Nanobody mutations at the interface with the histidine utilization repressor

Target, the histidine utilization repressor from Alphaproteobacteria: MAADTGAAGLASDMQKMTGPETGAALDKLSGSRREPLYKHMKEQIKKRIESGEWPENHRIPSENELVEALGVSRMTANRALRELAGEGVILRIQGRGSFVMPRKRSTSFLDVRNIADEIHERGSRHRASVILLQQEICGPELAEMLESQPGRTAFHSVIVHHEDEAPIQLEDRFVNAAMAPEYLEQDFNLLTPNAYLTRVAPISRTEQSIEAVLPQPWECRHLAISRSEPCLLIRRRTWSDGALVSSVRLLYPGLRYRLQSTF

Starting nanobody: DVQLQESGGGLVQAGGSLRLSCAASGSVLRMLFLGWWRQAPGKEREFVARIDTDGYTNLADSVKGRFTISIDSAENTLALQMNRLKPEDTAVYYCFALDSTLYWGQGTQVTVSS

Here is the predicted structure of the unmutated complex.
């Protein structure tokens, strides 16, 4: 613990911290019951967020700072932060820290939208992380999905889209190779698959559905969410002149995203 | 960018009282927690007390019943009232403020003579 920056000595030996139920039991908060310290820390953080004093993306104290300041165990500090993240109050980003959860982002359900354009229209920054971009040979199920034939070529991409560095959409797309033969040659850090496909195979028909789902373990890792966070799943199939171009699953953390329309 | 400055330390006889004050350049009401730690010569820092803006406090067992921590919002200061002082309370007392970042004061010496 490298806490030596003018803040002398950690009280990591704070083995003498009073237990939650006996500490300052009857001081200024002479209520009928004491709450555990981790819960009190959560409530103090929530109040700042709810009042707007800590706006979206505001940095939350680290576990180390909580331990150093309050003399609590690392387990207590971690519990408070973990629970706040699980409740959707803060967003924990590995390697970056914890931040006030951004407001849910809204998009129109009735249009086939490019996620980068949605993000830019909100005044936010888009970044893509390409997890997978490869050729696959259609088995029976993939062939049916793409209205193709077993043995034919498909392309598969998996991309995580970020808004202001927070994961907002996991795109899992299969593409009919005949409709977009140069798909694998594109730099999807610069152009989204949707934007590319729309240009090379103009949309003539779209089918789209929305479901509430729980994420799979691999999706949780890429979206930085728990297995219990409800997600919005958009499944979309797109045709150009009667031929199916792509089939995509778009998975959004439900605490970070909403679909909204005005008629 | 919060700066903290302690005052009110000094020499006092055992059984006496002192009131420490910590002035903050930012609003004390905007902090998650405010509090005090102390460090005696040759010893590790020891937690003393903390308070939030709702008045919830926690004090170390060694000072319960003798010390009181409070916020003066009008003066924008944190206070530590220390009564029935003992030689064992001799230390440099540091205030802290925690919001998104942890800030420390430079410390004030409290010496309790027997």
């Amino acid at each position: 613990m490298a806490a030596d920056t003018g803040a002398a000595g950690l009280a990591s030996d704070m083995q003498k911290m009073t237990g939650p139920e006996t500490g300052a039991a009857l001081d200024k908060l002479s209520g009928s019951r004491r709450e555990p310290l981790y819960k009190h820390m959560k409530e103090q953080i929530k109040k700042r967020i709810e009042s707007g004093e800590w706006p979206e993306n505001h940095r939350i104290p680290s576990e180390n700072e909580l331990v150093e300041a309050l003399g609590v165990s690392r387990m207590t500090a971690n519990r408070a932060l973990r629970e706040l993240a699980g409740e959707g109050v803060i967003l924990r980003i590995q390697g970056r820290g914890s931040f006030v959860m951004p407001r849910k982002r809204s998009t129109s359900f009735l249009d086939v939208r490019n996620i980068a354009d949605e993000i830019h229209e909100r005044g936010s920054r888009h970044r893509a992380s390409v997890i997978l971009l490869q050729q696959e040979i259609c088995g029976p199920e993939l062939a049916e999905m793409l209205e193709s034939q077993p043995g034919r070529t498909a392309f598969h991409s998996v991309i995580v889209h970020h808004e202001d560095e927070a994961p907002i959409q996991l795109e899992d797309r299969f593409v009919n190779a005949a409709m977009a033969p140069e798909y694998l040659e594109q730099d999807f850090n610069l152009l989204t698959p949707n934007a590319y496909l729309t240009r090379v195979a103009p949309i003539s028909r779209t089918e789209q559905s929305i479901e509430a789902v729980l994420p799979q373990p691999w999706e949780c890792r890429h979206l930085a969410i728990s297995r219990s966070e409800p997600c919005l799943l958009i499944r979309r199939r797109t045709w150009s002149d009667g031929a199916l171009v792509s089939s995509v699953r778009l998975l959004y953390p439900g605490l970070r995203y909403r679909l909204q329309s005005t008629f | 960018d919060v700066q903290l400055q302690e005052s009110g330390g000094g020499l006092v006889q055992a059984g006496g009282s002192l009131r420490l004050s910590c002035a903050a350049s930012g609003s004390v009401l905007r902090m998650l927690f405010l509090g005090w730690w102390r460090q005696a010569p040759g010893k590790e820092r020891e937690f003393v007390a903390r308070i939030d803006t709702d008045g919830y406090t926690n004090l170390a067992d060694s000072v319960k019943g003798r010390f009181t921590i409070s916020i003066d919002s009008a003066e924008n200061t944190l206070a530590l009232q220390m009564n029935r002082l003992k030689p064992e309370d001799t230390a440099v007392y540091y205030c802290f403020a925690l919001d998104s970042t942890l800030y420390w004061g430079q410390g004030t010496q409290v010496t309790v003579s027997s």

The site spanned two helical stretches of the target, one carrying H40, Q44 and R48 and the other E65, E68, A69 and L70, along with the loop between them (E53, W54, R59, P61). The binder's CDR1 and CDR2 lay mainly against the first stretch, while CDR3 and framework tryptophans covered the second. Numbering runs sequentially along each chain and follows no antibody scheme. Binding was never measured, and every structure and outcome here is a computed prediction.

1. The first mutation was M31->D in CDR1, where the methionine had hydrogen-bonded to target R48 through its backbone. The variant ranked far worse than the starting design and was dropped. It could not be placed reliably on the target, so contacts did not explain the loss. The methionine side chain may have helped to shape CDR1.

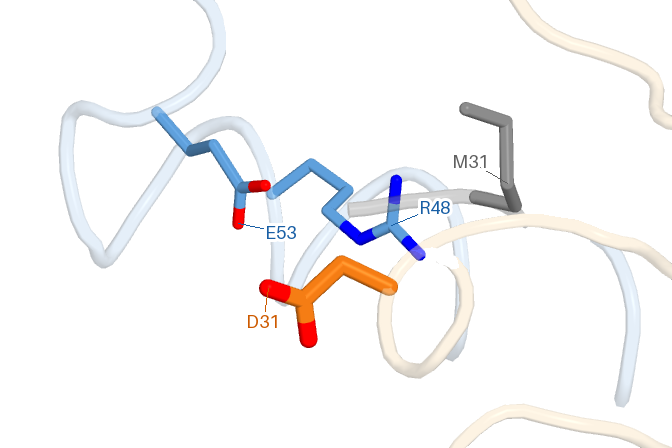
M31->D overlaid on the earlier pose near target R48 and E53, with the old side chain gray, the new one orange and target residues blue. Dashes in these pictures mark polar contacts in a single prediction; the description keeps to bonds found in a majority of the models.

2. This step paired R30->K in CDR1 with G55->E in CDR2. Binder R30 had formed a salt bridge with target E53 and a backbone hydrogen bond to target R48, while G55 had only grazed target L29. The ranking hardly moved, and the starting design stayed. The lysine lay against E53 without either polar interaction, and the glutamate found no lasting partner, suggesting that the arginine's bonds were dispensable here.

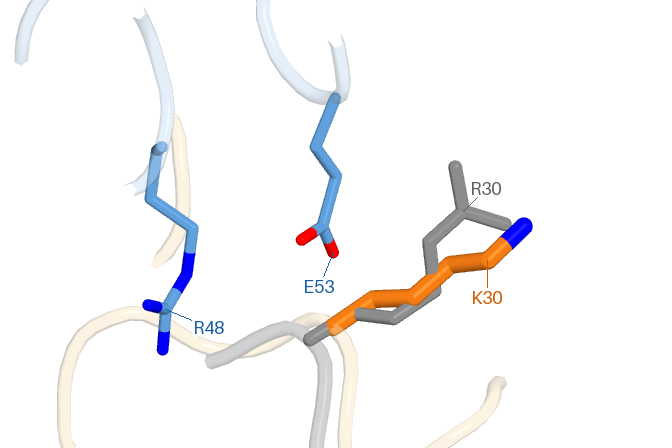
R30->K beside target R48 and E53.

3. M31->D was combined with L102->K in CDR3. Binder M31 had made its backbone bond to target R48, and L102 had rested against target E65, E68 and A69. The pair was predicted to impair binding severely and was discarded. Again no reliable pose emerged. Since M31->D alone had done similar damage, the lysine's effect could not be judged.

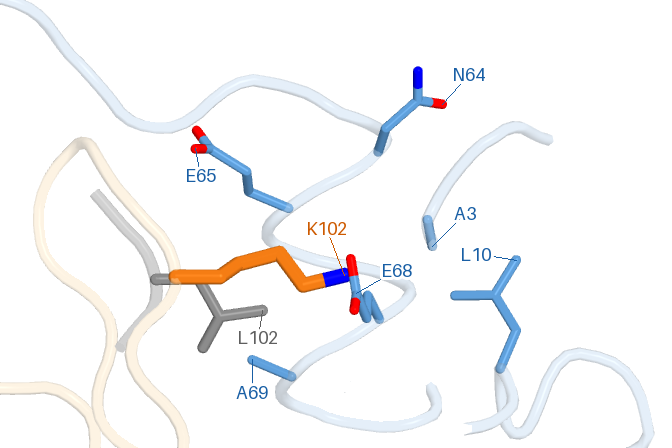
L102->K overlaid on the earlier pose near target E65, E68 and A69.

4. T57->W enlarged a CDR2 residue that had only brushed target D27 and L29. It was computed to be favorable and became part of the running best. In a shifted pose, the tryptophan lay against target L26. Its broad ring probably reached nonpolar surface, in the segment preceding the first helical stretch, that threonine was too short to cover.

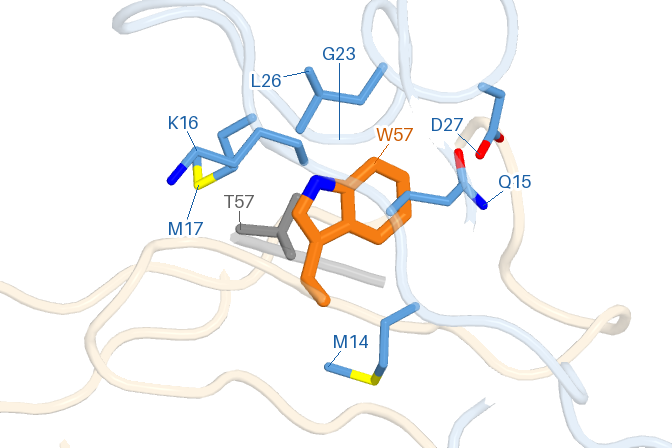
T57->W with target M17, L26 and D27.

5. R50->I replaced a CDR2 arginine that had contacted target L37 and L70 and hydrogen-bonded to the L70 backbone. Predicted binding was essentially unchanged, and the mutation was not kept. Isoleucine retained only the packing against L70. Binder Y56 and W57 picked up target L37 and S30 respectively while some other contacts lapsed, so gains and losses may have balanced.

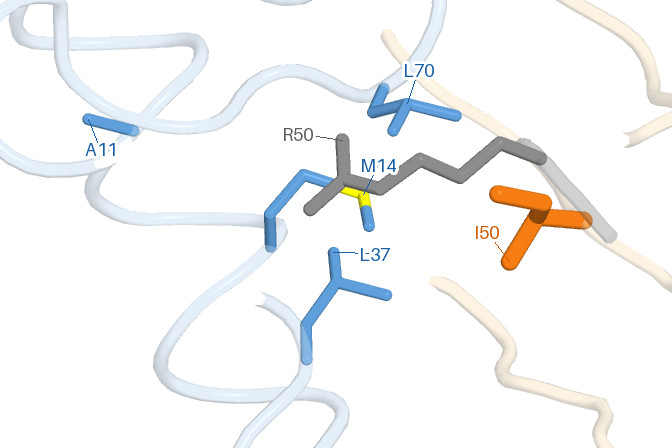
R50->I with target L37 and L70.

6. R30->S came with S100->Y in CDR3. Binder R30 had touched target E53 and S100 had touched target R59, with backbone hydrogen bonds to target R48 and R59 respectively. The variant ranked level with the running best and was set aside. Both backbone bonds survived, as bonds that need no particular side chain can. The tyrosine also reached target H58, and binder T101 bonded to target E65, without net benefit.

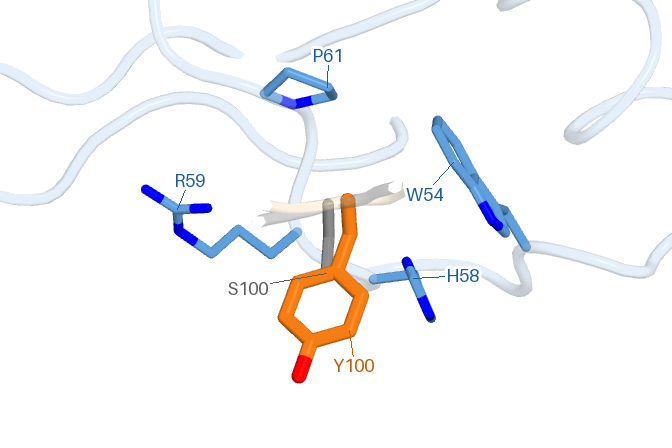
S100->Y among target W54, H58, R59 and P61.

7. The reversion W57->T was made alongside D99->S in CDR3. The tryptophan had lain against target L26, and the aspartate had skimmed target W54 and P61. The computed effect was about neutral, so the running best stood. Threonine had no stable contact, and serine remained as peripheral as aspartate. The serine may have offset the loss of the tryptophan, but the contacts did not show how.

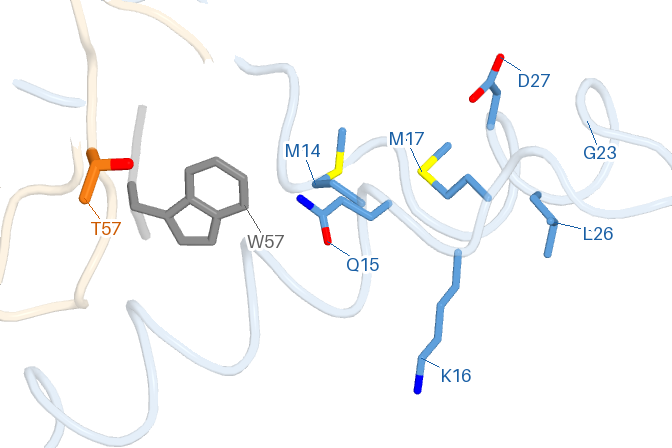
W57->T with target M17, L26 and D27.

8. L32->N changed a CDR1 leucine nestled among target Q44, I45, R48, W54 and P61. This was computed to be strongly unfavorable, and leucine stayed. Asparagine hydrogen-bonded to R48 and still touched W54 but gave up the remaining packing. The two side chains are similar in size, so the likely cost was placing a polar amide in a pocket suited to hydrocarbon.

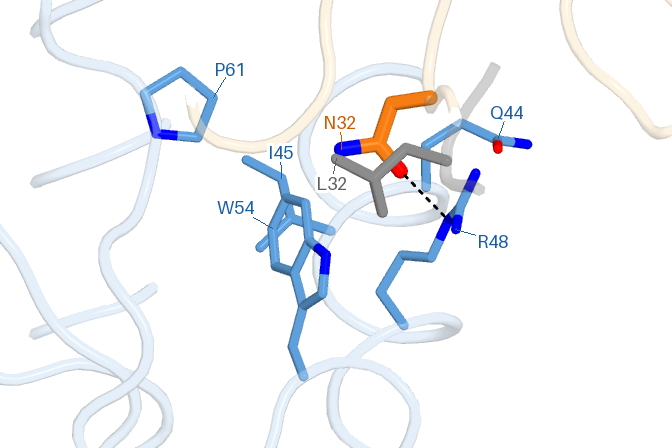
L32->N among target Q44, I45, R48, W54 and P61.

9. D52->S in CDR2 was joined by T101->S in CDR3. The aspartate had hydrogen-bonded to target H40 and leaned on target Q44, while the threonine had made only glancing contact with target R59 and E65. Together they were predicted to improve binding, and both were carried forward. Binder S52 kept the H40 bond, and S101 remained marginal. A small neutral partner for H40 may have been easier to bury than a carboxylate, although neither mutation was tested alone.

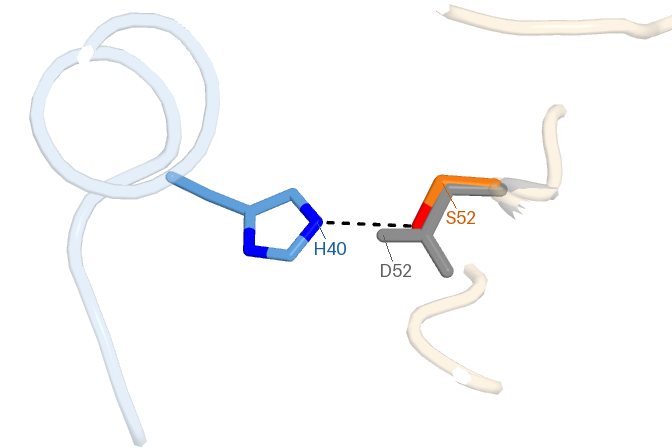
D52->S beside target H40, with the old binder overlaid on the new pose.

10. W57->A was coupled with the reversion S101->T. Binder W57 had by now settled against target L29, and S101 had sat at the fringe of target R59 and E65. The result ranked worse and was rejected. Alanine held no steady contact, whereas threonine behaved much like serine. Loss of the ring was therefore the likelier cause, though the pairing, and the neutral result of step 7, left that uncertain.

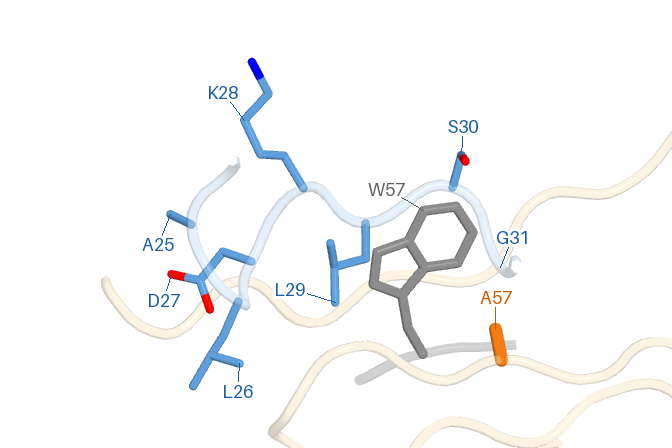
W57->A along target residues A25 to G31.

11. G55->D in CDR2 accompanied F96->R in CDR3. The glycine had lacked a regular partner, and the phenylalanine had covered target A69 and L70. Binding was predicted to be greatly impaired, and neither mutation was kept. Both new residues formed salt bridges, D55 with target K28 and R96 with target E68, but binder W37 lost its hydrogen bond and packing with target A69. Exposed charge pairs probably could not repay the disruption of this nonpolar patch, although losing the glycine's flexibility may also have mattered.

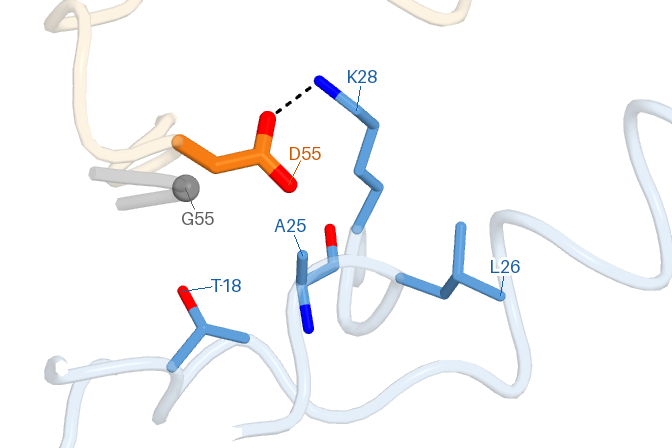
G55->D near target A25, L26 and K28.

12. L29->D in CDR1 was made with D99->Y in CDR3. Both old residues had been peripheral, the leucine near target R48 and the aspartate near target W54 and P61. The variant ranked better and became the running best. The tyrosine packed against and hydrogen-bonded to target E53 and W54, while binder D29 stayed at the margin. In the adjusted pose, binder D54 also bonded to target H40. A ring tipped with a hydroxyl plausibly suited this partly aromatic, partly polar loop, but its contribution was not separated from that of D29.

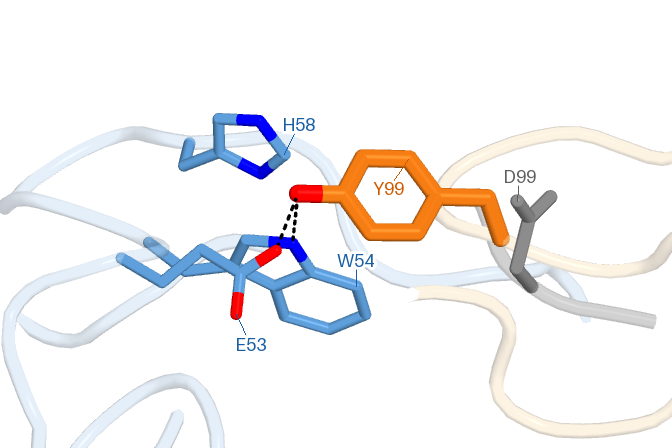
D99->Y with target E53, W54 and H58.

13. F33->H altered a CDR1 ring that had sat against target L37, H40, M41 and L70. The mutation was computed to be unfavorable and was dropped. Histidine bonded to target Q44 and kept L70 but left the rest of the cluster. The hydrogen bonds from binder S52 to target H40 and binder W104 to target E68 also disappeared. This largely hydrophobic surface between the helical stretches apparently preferred the larger, less polar ring.

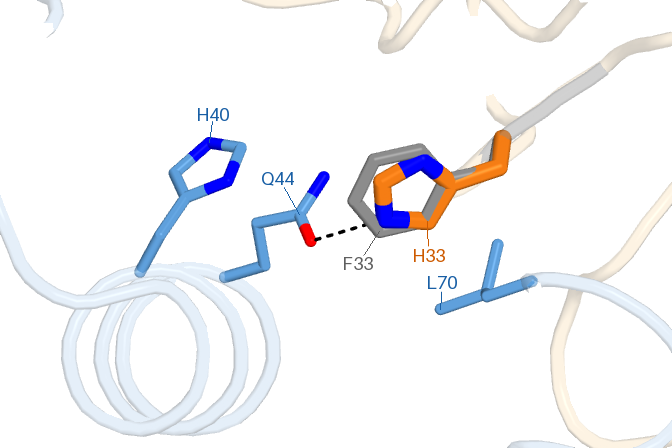
F33->H with target H40, Q44 and L70, the old binder overlaid on the new pose.

14. L32->A shortened the leucine that had filled the space among target Q44, R48, W54 and P61. It ranked worse, leaving the running best unchanged. Alanine scarcely reached Q44 and R48. Taken with step 8, this suggested that the pocket needed both bulk and nonpolar character.

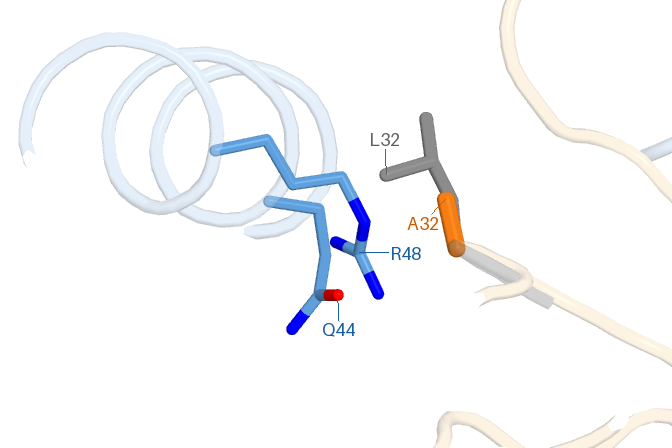
L32->A with target Q44 and R48, the old binder overlaid on the new pose.

15. S100->W enlarged a CDR3 residue whose contact had been a backbone hydrogen bond to target R59. The change was predicted to impair binding and was not retained. Tryptophan preserved that bond and added packing against target W54 and H58, but the pose moved and binder Y56 lost target S32. The contacts offered no clear cause. As with tyrosine in step 6, extra aromatic contact here brought no gain.

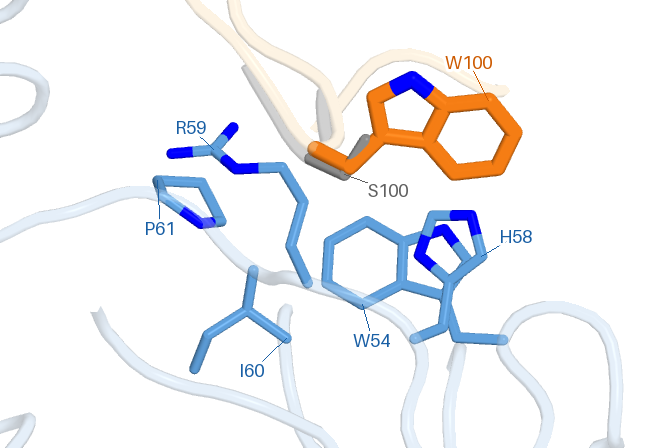
S100->W with target W54, H58 and R59, the old binder overlaid on the new pose.

16. W57->S and Y99->S were made together. Binder W57 had lain against target G31 and S32, with a backbone bond to S32, and Y99 had engaged target E53 and W54. The pair was computed to be unfavorable, so both aromatics stayed. Neither serine made substantial contact, and binder R30 lost its backbone bond to target R48. The rings probably supplied reach at the edges of the site, though their separate shares were unresolved.

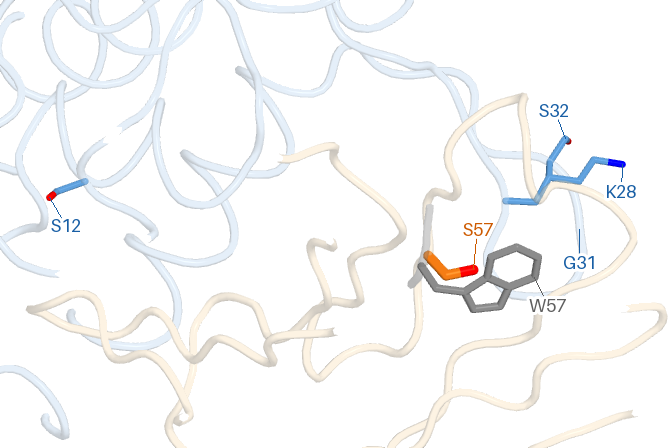
W57->S near target K28, G31 and S32.

The best design overall came from step 12, carried L29->D, D52->S, T57->W, D99->Y and T101->S, and ranked far better than the start, with a confidently predicted interface.

Its sequence: DVQLQESGGGLVQAGGSLRLSCAASGSVDRMLFLGWWRQAPGKEREFVARISTDGYWNLADSVKGRFTISIDSAENTLALQMNRLKPEDTAVYYCFALYSSLYWGQGTQVTVSS

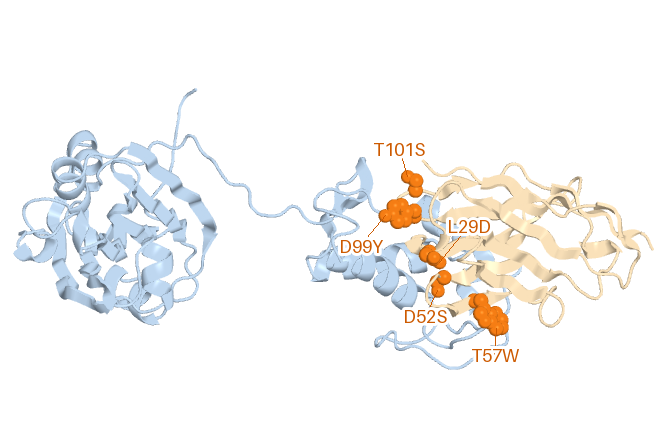
The whole final complex, with the target pale blue, the binder pale orange and side chains that differ from the start as orange spheres.

The predictions favored a nonpolar core: a leucine-sized side chain at binder position 32 for the pocket by target R48 and W54, and phenylalanine at 33 for target L37, M41 and L70. They also appeared to favor keeping binder F96 and W37 over target A69, although F96 was changed only in a pair and W37 never. Binder L98, L102 and W104 completed that face but were not tested individually.

Around the core, the favored designs had tryptophan at binder position 57, tyrosine at 99 facing target E53 and W54, and serine at 52 bonding to target H40. Only the tryptophan's gain was isolated, and its partners varied from pose to pose. Binder positions 30 and 50 tolerated the substitutions tried, and a small residue sufficed at 100. The predictions argued against aspartate at binder position 31, tryptophan at 100, smaller or more polar residues at 32 and 33, and trading core packing for new hydrogen bonds or salt bridges.